# Mutating a minibinder against a Rhodopirellula plasmid stabilization protein

The target is a plasmid stabilization system protein from Rhodopirellula.

Target sequence: MQVSWTDYAVSDLLAIRDYIGRDSDKFADLIFERIVEQTERLLEYPDAGSIVPEFGREDVSEIQVNSYRVVHQIFDDEVRVLTVSHATAPSAIQVGDGP

Starting binder sequence: SFRELLKKLSPEEVKKVLEVEMKEMREQALAIVKNRKPEESPDETLDRVLDVMLPYHAKFPGQPGGLVGEALDKALDEVLAALAQ

In silico complex, binder last:
Amino acid sequence: MQVSWTDYAVSDLLAIRDYIGRDSDKFADLIFERIVEQTERLLEYPDAGSIVPEFGREDVSEIQVNSYRVVHQIFDDEVRVLTVSHATAPSAIQVGDGP
Amino acid sequence: SFRELLKKLSPEEVKKVLEVEMKEMREQALAIVKNRKPEESPDETLDRVLDVMLPYHAKFPGQPGGLVGEALDKALDEVLAALAQ
Repeated sequence: MQVSWTDYAVSDLLAIRDYIGRDSDKFADLIFERIVEQTERLLEYPDAGSIVPEFGREDVSEIQVNSYRVVHQIFDDEVRVLTVSHATAPSAIQVGDGP
Repeated sequence: SFRELLKKLSPEEVKKVLEVEMKEMREQALAIVKNRKPEESPDETLDRVLDVMLPYHAKFPGQPGGLVGEALDKALDEVLAALAQ
């Protein structure tokens, strides 16, 4: 089983990294690494995510990595990451640079 | 909102709020490490620390001098050093 990232998901990751990197490259790199690492754990725990009802599909789920929401599909031999967006915490504003 | 509150403050008052907020962020992050349970892995502890730190990076948009970045780097260095012990 492998993780694949759509063009939109790659763009989202890079935008997140750039946004945090304005304050700290070190912090940005660590968050980027955490998102990738936690997403890769879906290969061992494919049921870890929660179904995302607004897509109307049983194969679309999300995990939350810190303040980031990783929306993905699960297939037989593939986890496909669709988007990475800022989760709405009580005071957080969503990052608007991705799908 | 917090940003709207900051707009009502003088630059000196904003700097004081920033210093207090960064100190609180650092203290919370280090307390997570200090109070971690023995069975928690360093990776799990780091994840909880990042949850606390992440909201602070956007709190003070437009602040000159990189004070938020310096506080983030310092807190992160201290956390990583504490986790290595």

All structures and outcomes here are computed predictions, and none has been checked by experiment.

1. The first design is D47H/D51N/M53Y/L72V. In the starting binder, Asp47 forms a salt bridge with target Arg34, Asp47 and Asp51 hydrogen-bond to target Asn66, and Met53 and Leu72 lie against target Phe27. Predicted binding is greatly reduced, and the starting binder remains the parent sequence. No reliable complex emerges, so the loss cannot be divided between the polar and hydrophobic changes.

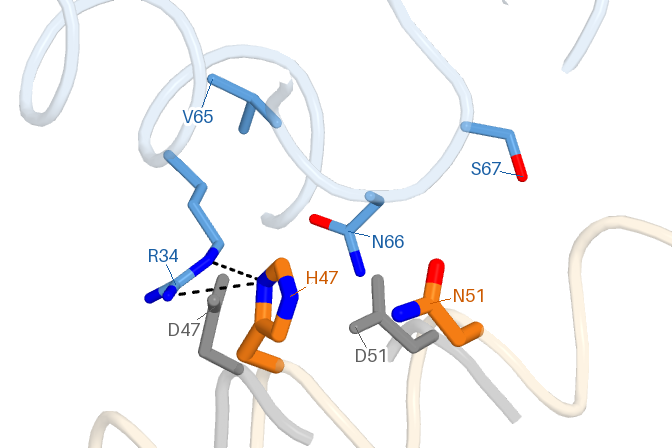
D47H and D51N near target Arg34 and Asn66, with old side chains gray, new ones orange and target residues blue. The close-ups each come from a single predicted structure, whose polar contacts are dashed; the description keeps to bonds found in a majority of the models.

2. L30M alters a leucine in binder helix 2 that makes no lasting contact with the target. Predicted binding is essentially unchanged, and the mutation is not kept. Methionine also stays out of the interface, which probably explains why the exchange matters so little.

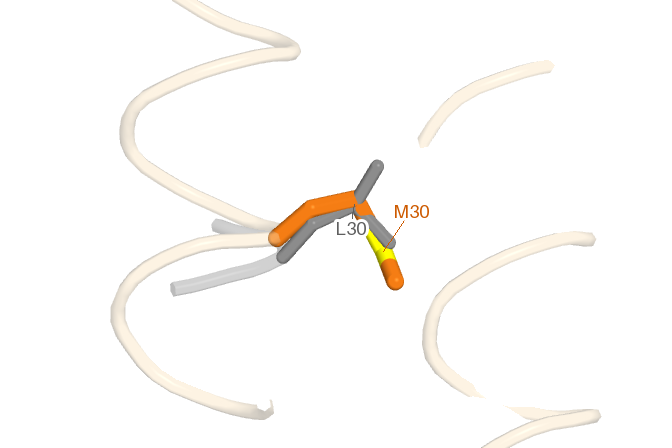
L30M, with no target residue near enough to draw.

3. D47N removes the charge from binder Asp47, the helix 3 residue that pairs with target Arg34 and hydrogen-bonds to Asn66. The predicted effect is neutral, so the parent sequence stands. Asn47 still rests against Arg34 and hydrogen-bonds to both partners, suggesting that a neutral polar group can substitute for this salt bridge.

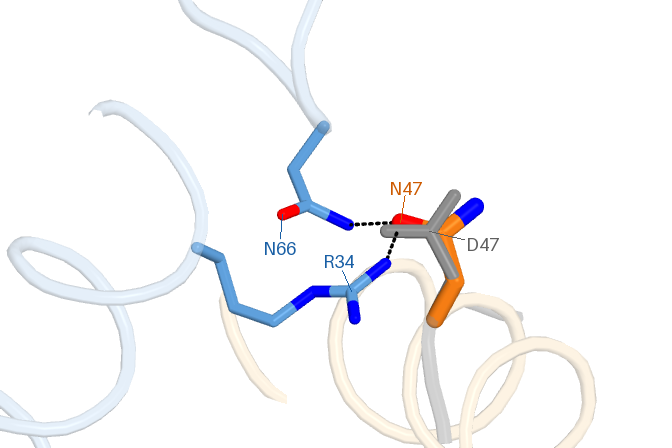
D47N beside target Arg34 and Asn66.

4. S41T adds a methyl group to binder Ser41, a loop residue without a persistent target partner. The design is expected to bind about as well as the parent sequence and is set aside. Thr41 likewise finds no partner, so the extra bulk apparently contributes nothing.

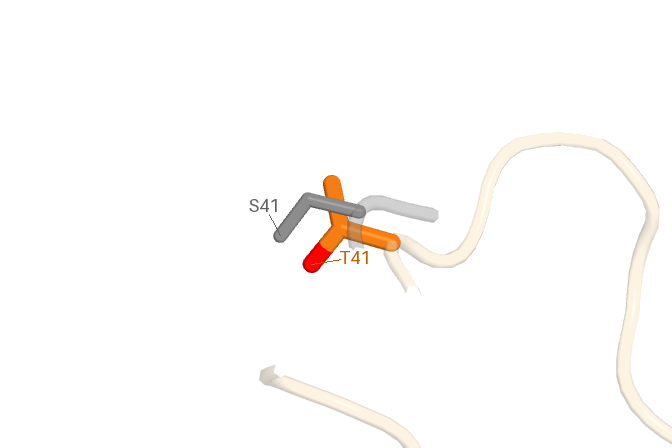
S41T, with no target residue within drawing range.

5. In D43R/D47E/A58L/G69N, binder Asp43 and Asp47 both start out paired with target Arg34, while Ala58 grazes target Tyr19 and Gly69 grazes target Asp23 and Ser24. The combination is expected to reduce affinity sharply and is discarded. The binder can no longer be placed with confidence. Repulsion between Arg43 and the target arginine is plausible, as is crowding where small residues have grown.

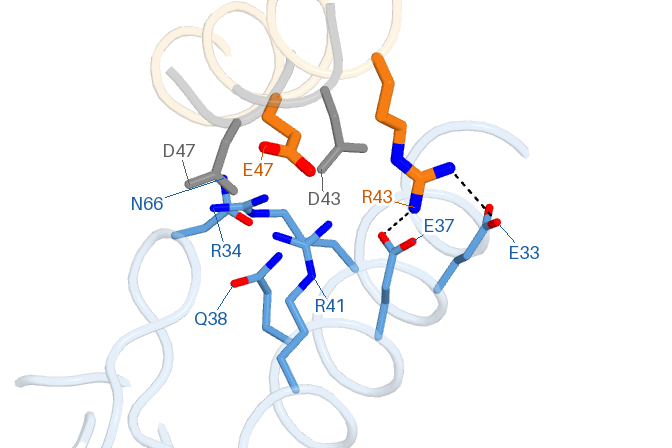
D47E and D43R near target Arg34, Glu37, Gln38 and Asn66.

6. D43E/D51N/L54E/A58L includes binder Leu54, which nestles among target Phe27, Ile31, Ser67 and Tyr68. Binder Asp43, Asp51 and Ala58 meet target Arg34, Asn66 and, faintly, Tyr19, respectively. This design is predicted to bind worse and is dropped. Its bound arrangement is uncertain, but burying a glutamate among largely nonpolar side chains would probably cost favorable interactions with water.

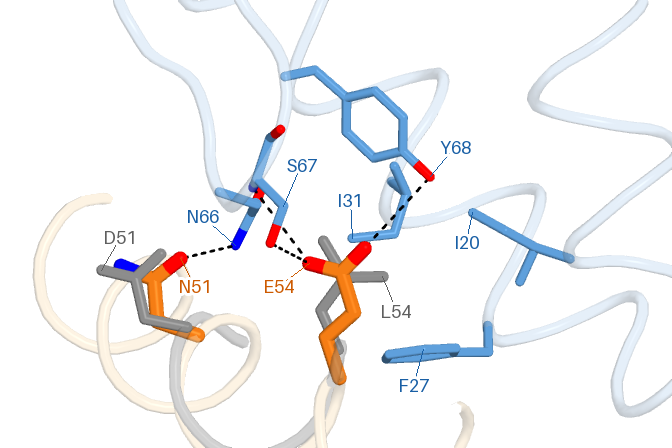
L54E and D51N near target Phe27, Ile31, Asn66 and Tyr68.

7. D73S shortens binder Asp73 in helix 4, which hydrogen-bonds to target Ser24. The predicted effect is strongly negative, and aspartate stays. No dependable complex shows what serine does, but the loss belongs to this mutation alone. Serine may lack the reach or charge needed to hold the target hydroxyl.

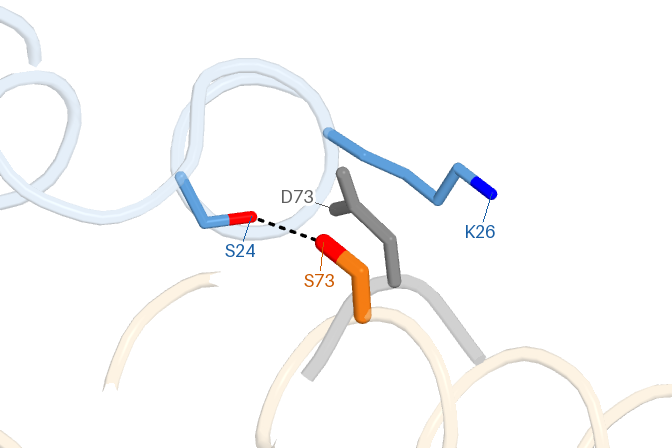
D73S beside target Ser24 and Lys26.

8. H57F replaces binder His57, which leans on target Tyr19 and Ile20 and hydrogen-bonds to Asp23. Predicted binding hardly moves, and histidine is retained. Phe57 touches target Ile20, Asp23, Ser24 and Phe27 but cannot form the hydrogen bond. Binder Leu50, Asp51 and Leu54 also lose packing against target Ile31, Asn66 and Tyr68, respectively, so gains and losses may cancel.

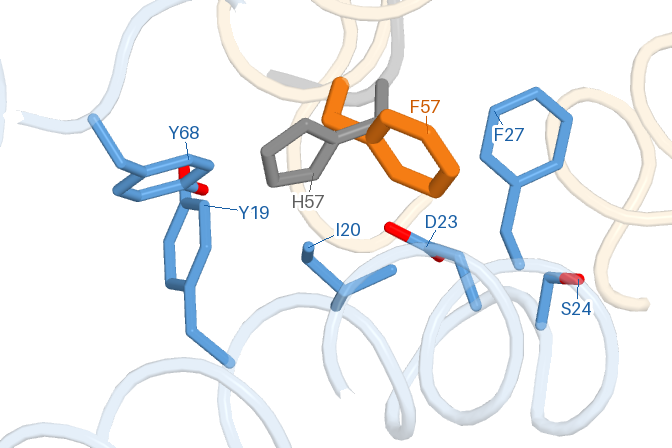
H57F among target Tyr19, Ile20, Asp23, Ser24 and Phe27.

9. D43L/L54K/G69P/D77E changes the binder aspartates paired with target Arg34 and Lys26, the leucine against target Phe27 and Ile31, and the glycine that brushes target Asp23 and Ser24. The design is predicted to bind much worse and is not adopted. Without a trustworthy complex, likely causes include lysine's charge on a hydrophobic surface and proline's distortion of helix 4.

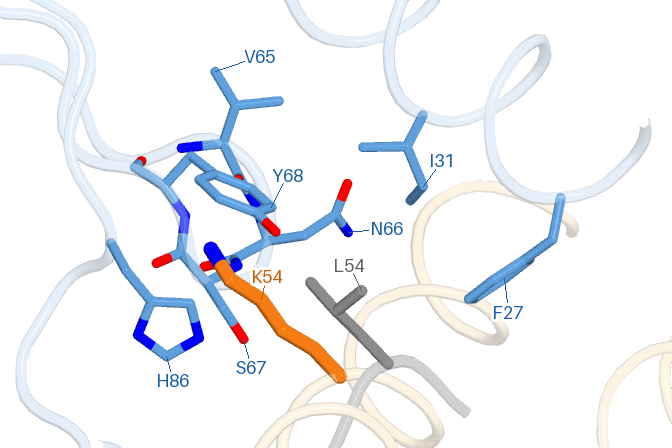
L54K overlaid on the parent sequence's pose, near target Phe27, Ile31 and Tyr68.

10. L72I shifts the side-chain branch of binder Leu72, which contacts target Phe27. Expected affinity stays about level, leaving the parent sequence in place. Ile72 keeps that contact and also reaches target Ser24. A hydrophobic residue of the same size seems to serve equally well.

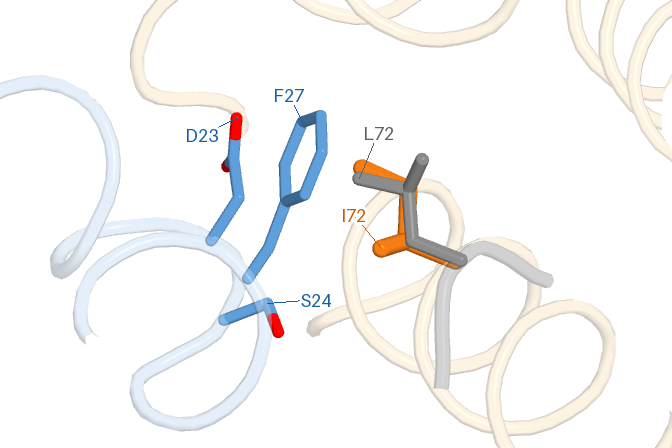
L72I next to target Asp23, Ser24 and Phe27.

11. D43E/D47N/H57K/V68F alters both binder partners of target Arg34, along with binder His57 and Val68, which both touch target Asp23. Predicted binding is reduced, and none of the mutations is kept. Lys57 gains a salt bridge to Asp23 and a hydrogen bond to the backbone of target Tyr19, while Phe68 stays against Asp23. However, Glu43 only skims Arg34, Asn47 offers it a hydrogen bond but no charge, and binder Leu50 no longer presses against it. Since D47N alone is tolerated, losing both salt bridges to Arg34 may outweigh the gains.

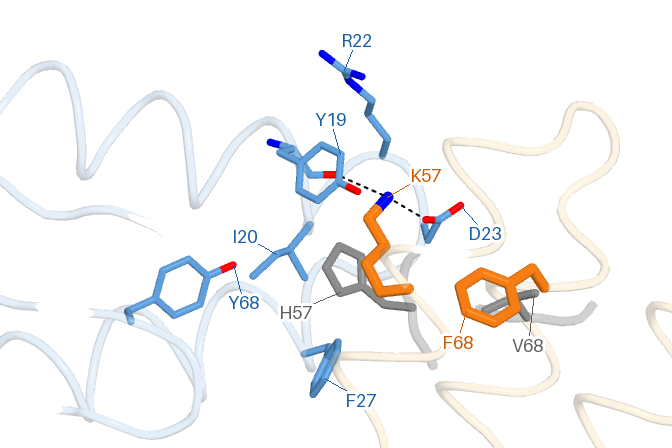
H57K and V68F near target Tyr19, Ile20 and Asp23.

12. R3L/D43E/A58S/L76M spans three binder helices. Arg3 has no regular target contact, Asp43 pairs with target Arg34, Ala58 just reaches target Tyr19, and Leu76 covers target Lys26 and Phe27. Predicted affinity falls steeply, so the parent sequence continues. No well-defined complex explains why. D43E recurs from other unfavorable designs but has not been isolated.

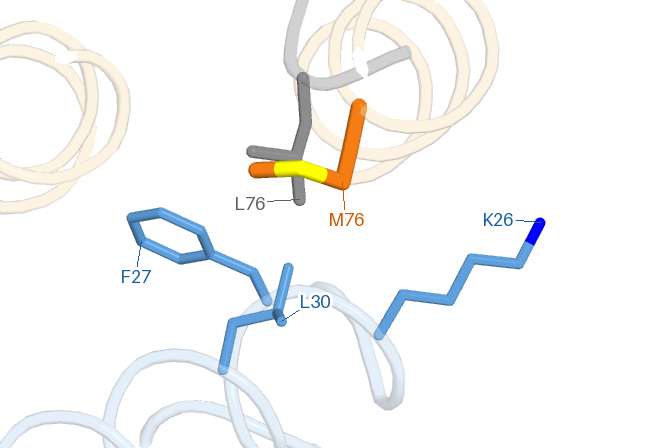
L76M beside target Lys26, Phe27 and Leu30.

13. P55D replaces binder Pro55, which sits in helix 3 without consistently touching the target. Predicted binding is greatly improved, and this design becomes the parent sequence. Asp55 makes no stable contact either, but the backbone of binder Gly62, in the following loop, now hydrogen-bonds to target Asp23. Proline cannot donate a helical hydrogen bond, so removing it may let the helix and loop settle more favorably against the target.

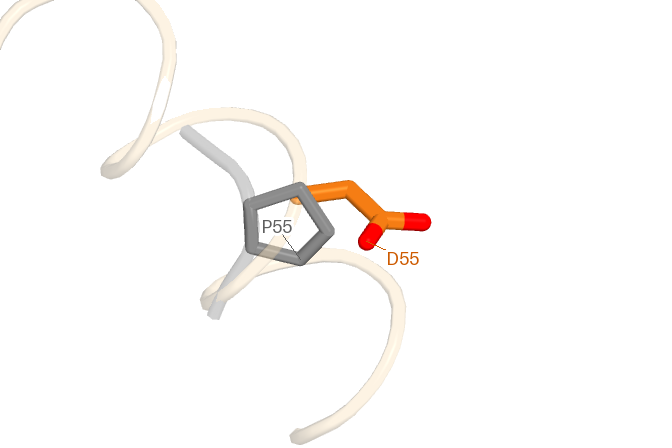
P55D, with no target residue close enough to show.

14. L54F/F60A/L72K/D73M is built on the new parent sequence. Binder Leu54 and Leu72 both contact target Phe27, Phe60 lightly touches target Asp23, and Asp73 hydrogen-bonds to target Ser24. The predicted effect is large and negative, and the design is abandoned. Its binding mode is unresolved. Losing Asp73 might suffice, as D73S suggests, although added bulk at 54 and charge at 72 could contribute.

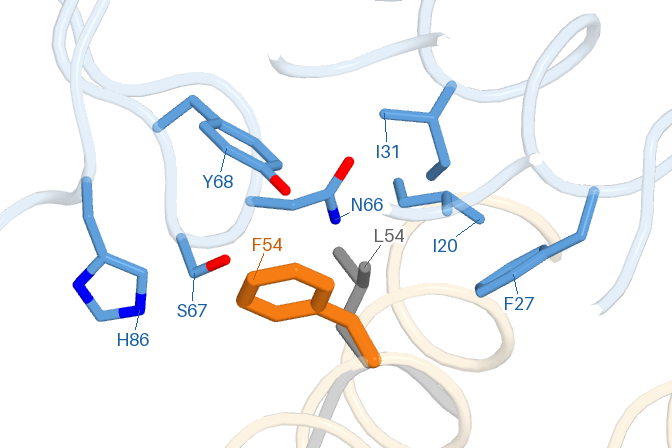
L54F overlaid on the parent sequence's pose, near target Phe27, Ile31 and Tyr68.

15. In F2T/L5I/D47S/P61A, binder Phe2 and Leu5 lie in helix 1, outside the interface. Asp47 engages target Arg34 and Asn66, and loop residue Pro61 rests on target Tyr19. The set is expected to enhance affinity and joins P55D in the parent sequence. Ser47 gives up the salt bridge but preserves hydrogen bonding to Asn66, and Ala61 still meets Tyr19. These contacts do not explain the gain, and no single mutation can be credited.

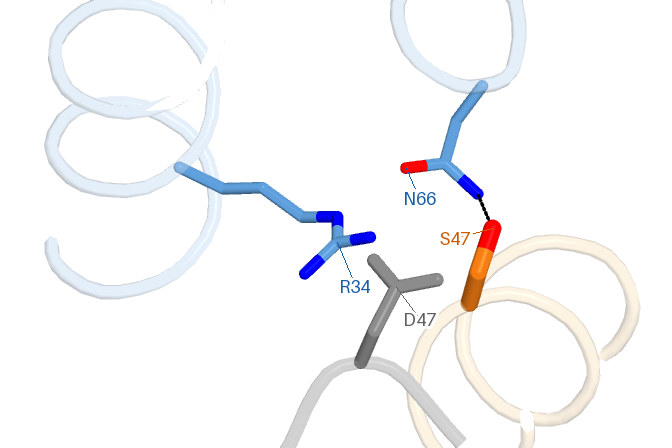
D47S beside target Arg34 and Asn66.

16. D43E/L54D/H57K/G62P affects binder Asp43, paired with target Arg34; Leu54, seated against target Phe27, Ile31, Asn66 and Tyr68; and His57 and Gly62, both hydrogen-bonded to target Asp23. Predicted binding is severely reduced, and the parent sequence is retained. The new contacts cannot be established, but Asp54 probably suits the hydrophobic patch poorly, and Pro62 lacks the backbone NH needed to donate a bond to Asp23.

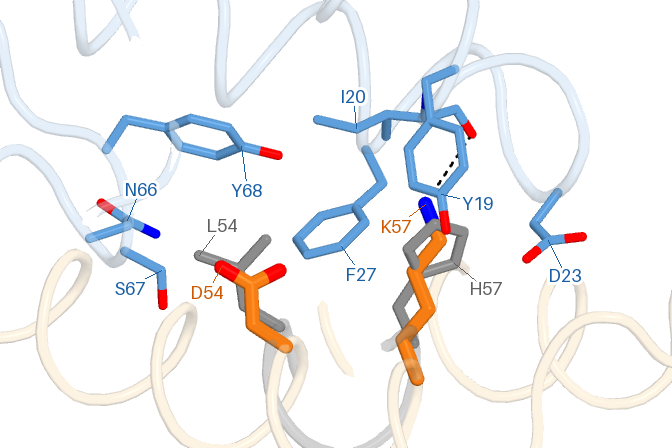
L54D and H57K near target Tyr19, Asp23, Phe27 and Tyr68.

The best overall is design 15, which carries F2T/L5I/D47S/P55D/P61A and is predicted to bind far better than the starting binder, with a confidently modelled interface.

Final sequence: STREILKKLSPEEVKKVLEVEMKEMREQALAIVKNRKPEESPDETLSRVLDVMLDYHAKFAGQPGGLVGEALDKALDEVLAALAQ

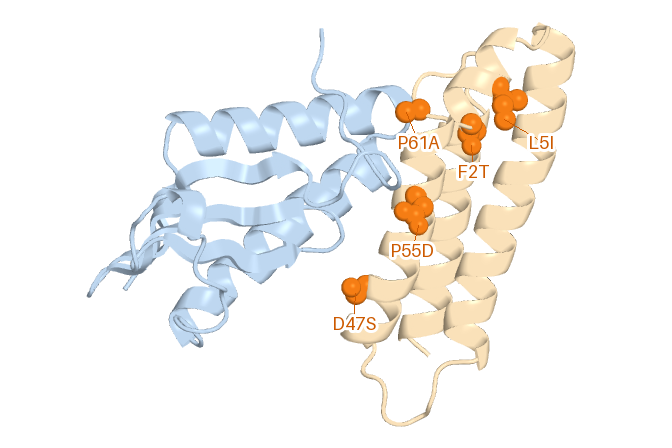
The final complex, with the target pale blue, the binder pale orange and side chains that differ from the start as orange spheres.

Against this target, the predictions favor a hydrophobic face on binder helices 3 and 4, where Leu50, Met53, Leu54, Leu72 and Leu76 together cover target Phe27, Leu30, Ile31 and Tyr68. Isoleucine is tolerated at 72.

Around that face, they favor polar partners: binder Asp73 for target Ser24, Asp43 for Arg34, Asp77 for Lys26, and Ser47 and Asp51 for Asn66. Asp73 has the most direct support, whereas position 47 accepts a neutral hydrogen-bonding residue. Target Asp23 is held by the binder's Gly62 backbone and His57, although phenylalanine does about as well at 57.

The clearest things to avoid are proline at binder position 55, where aspartate is strongly preferred, and serine at 73. The predictions also disfavor charge at 54 or 72, replacement of Asp43, and proline at 62 or 69, but that evidence comes only from designs with several mutations.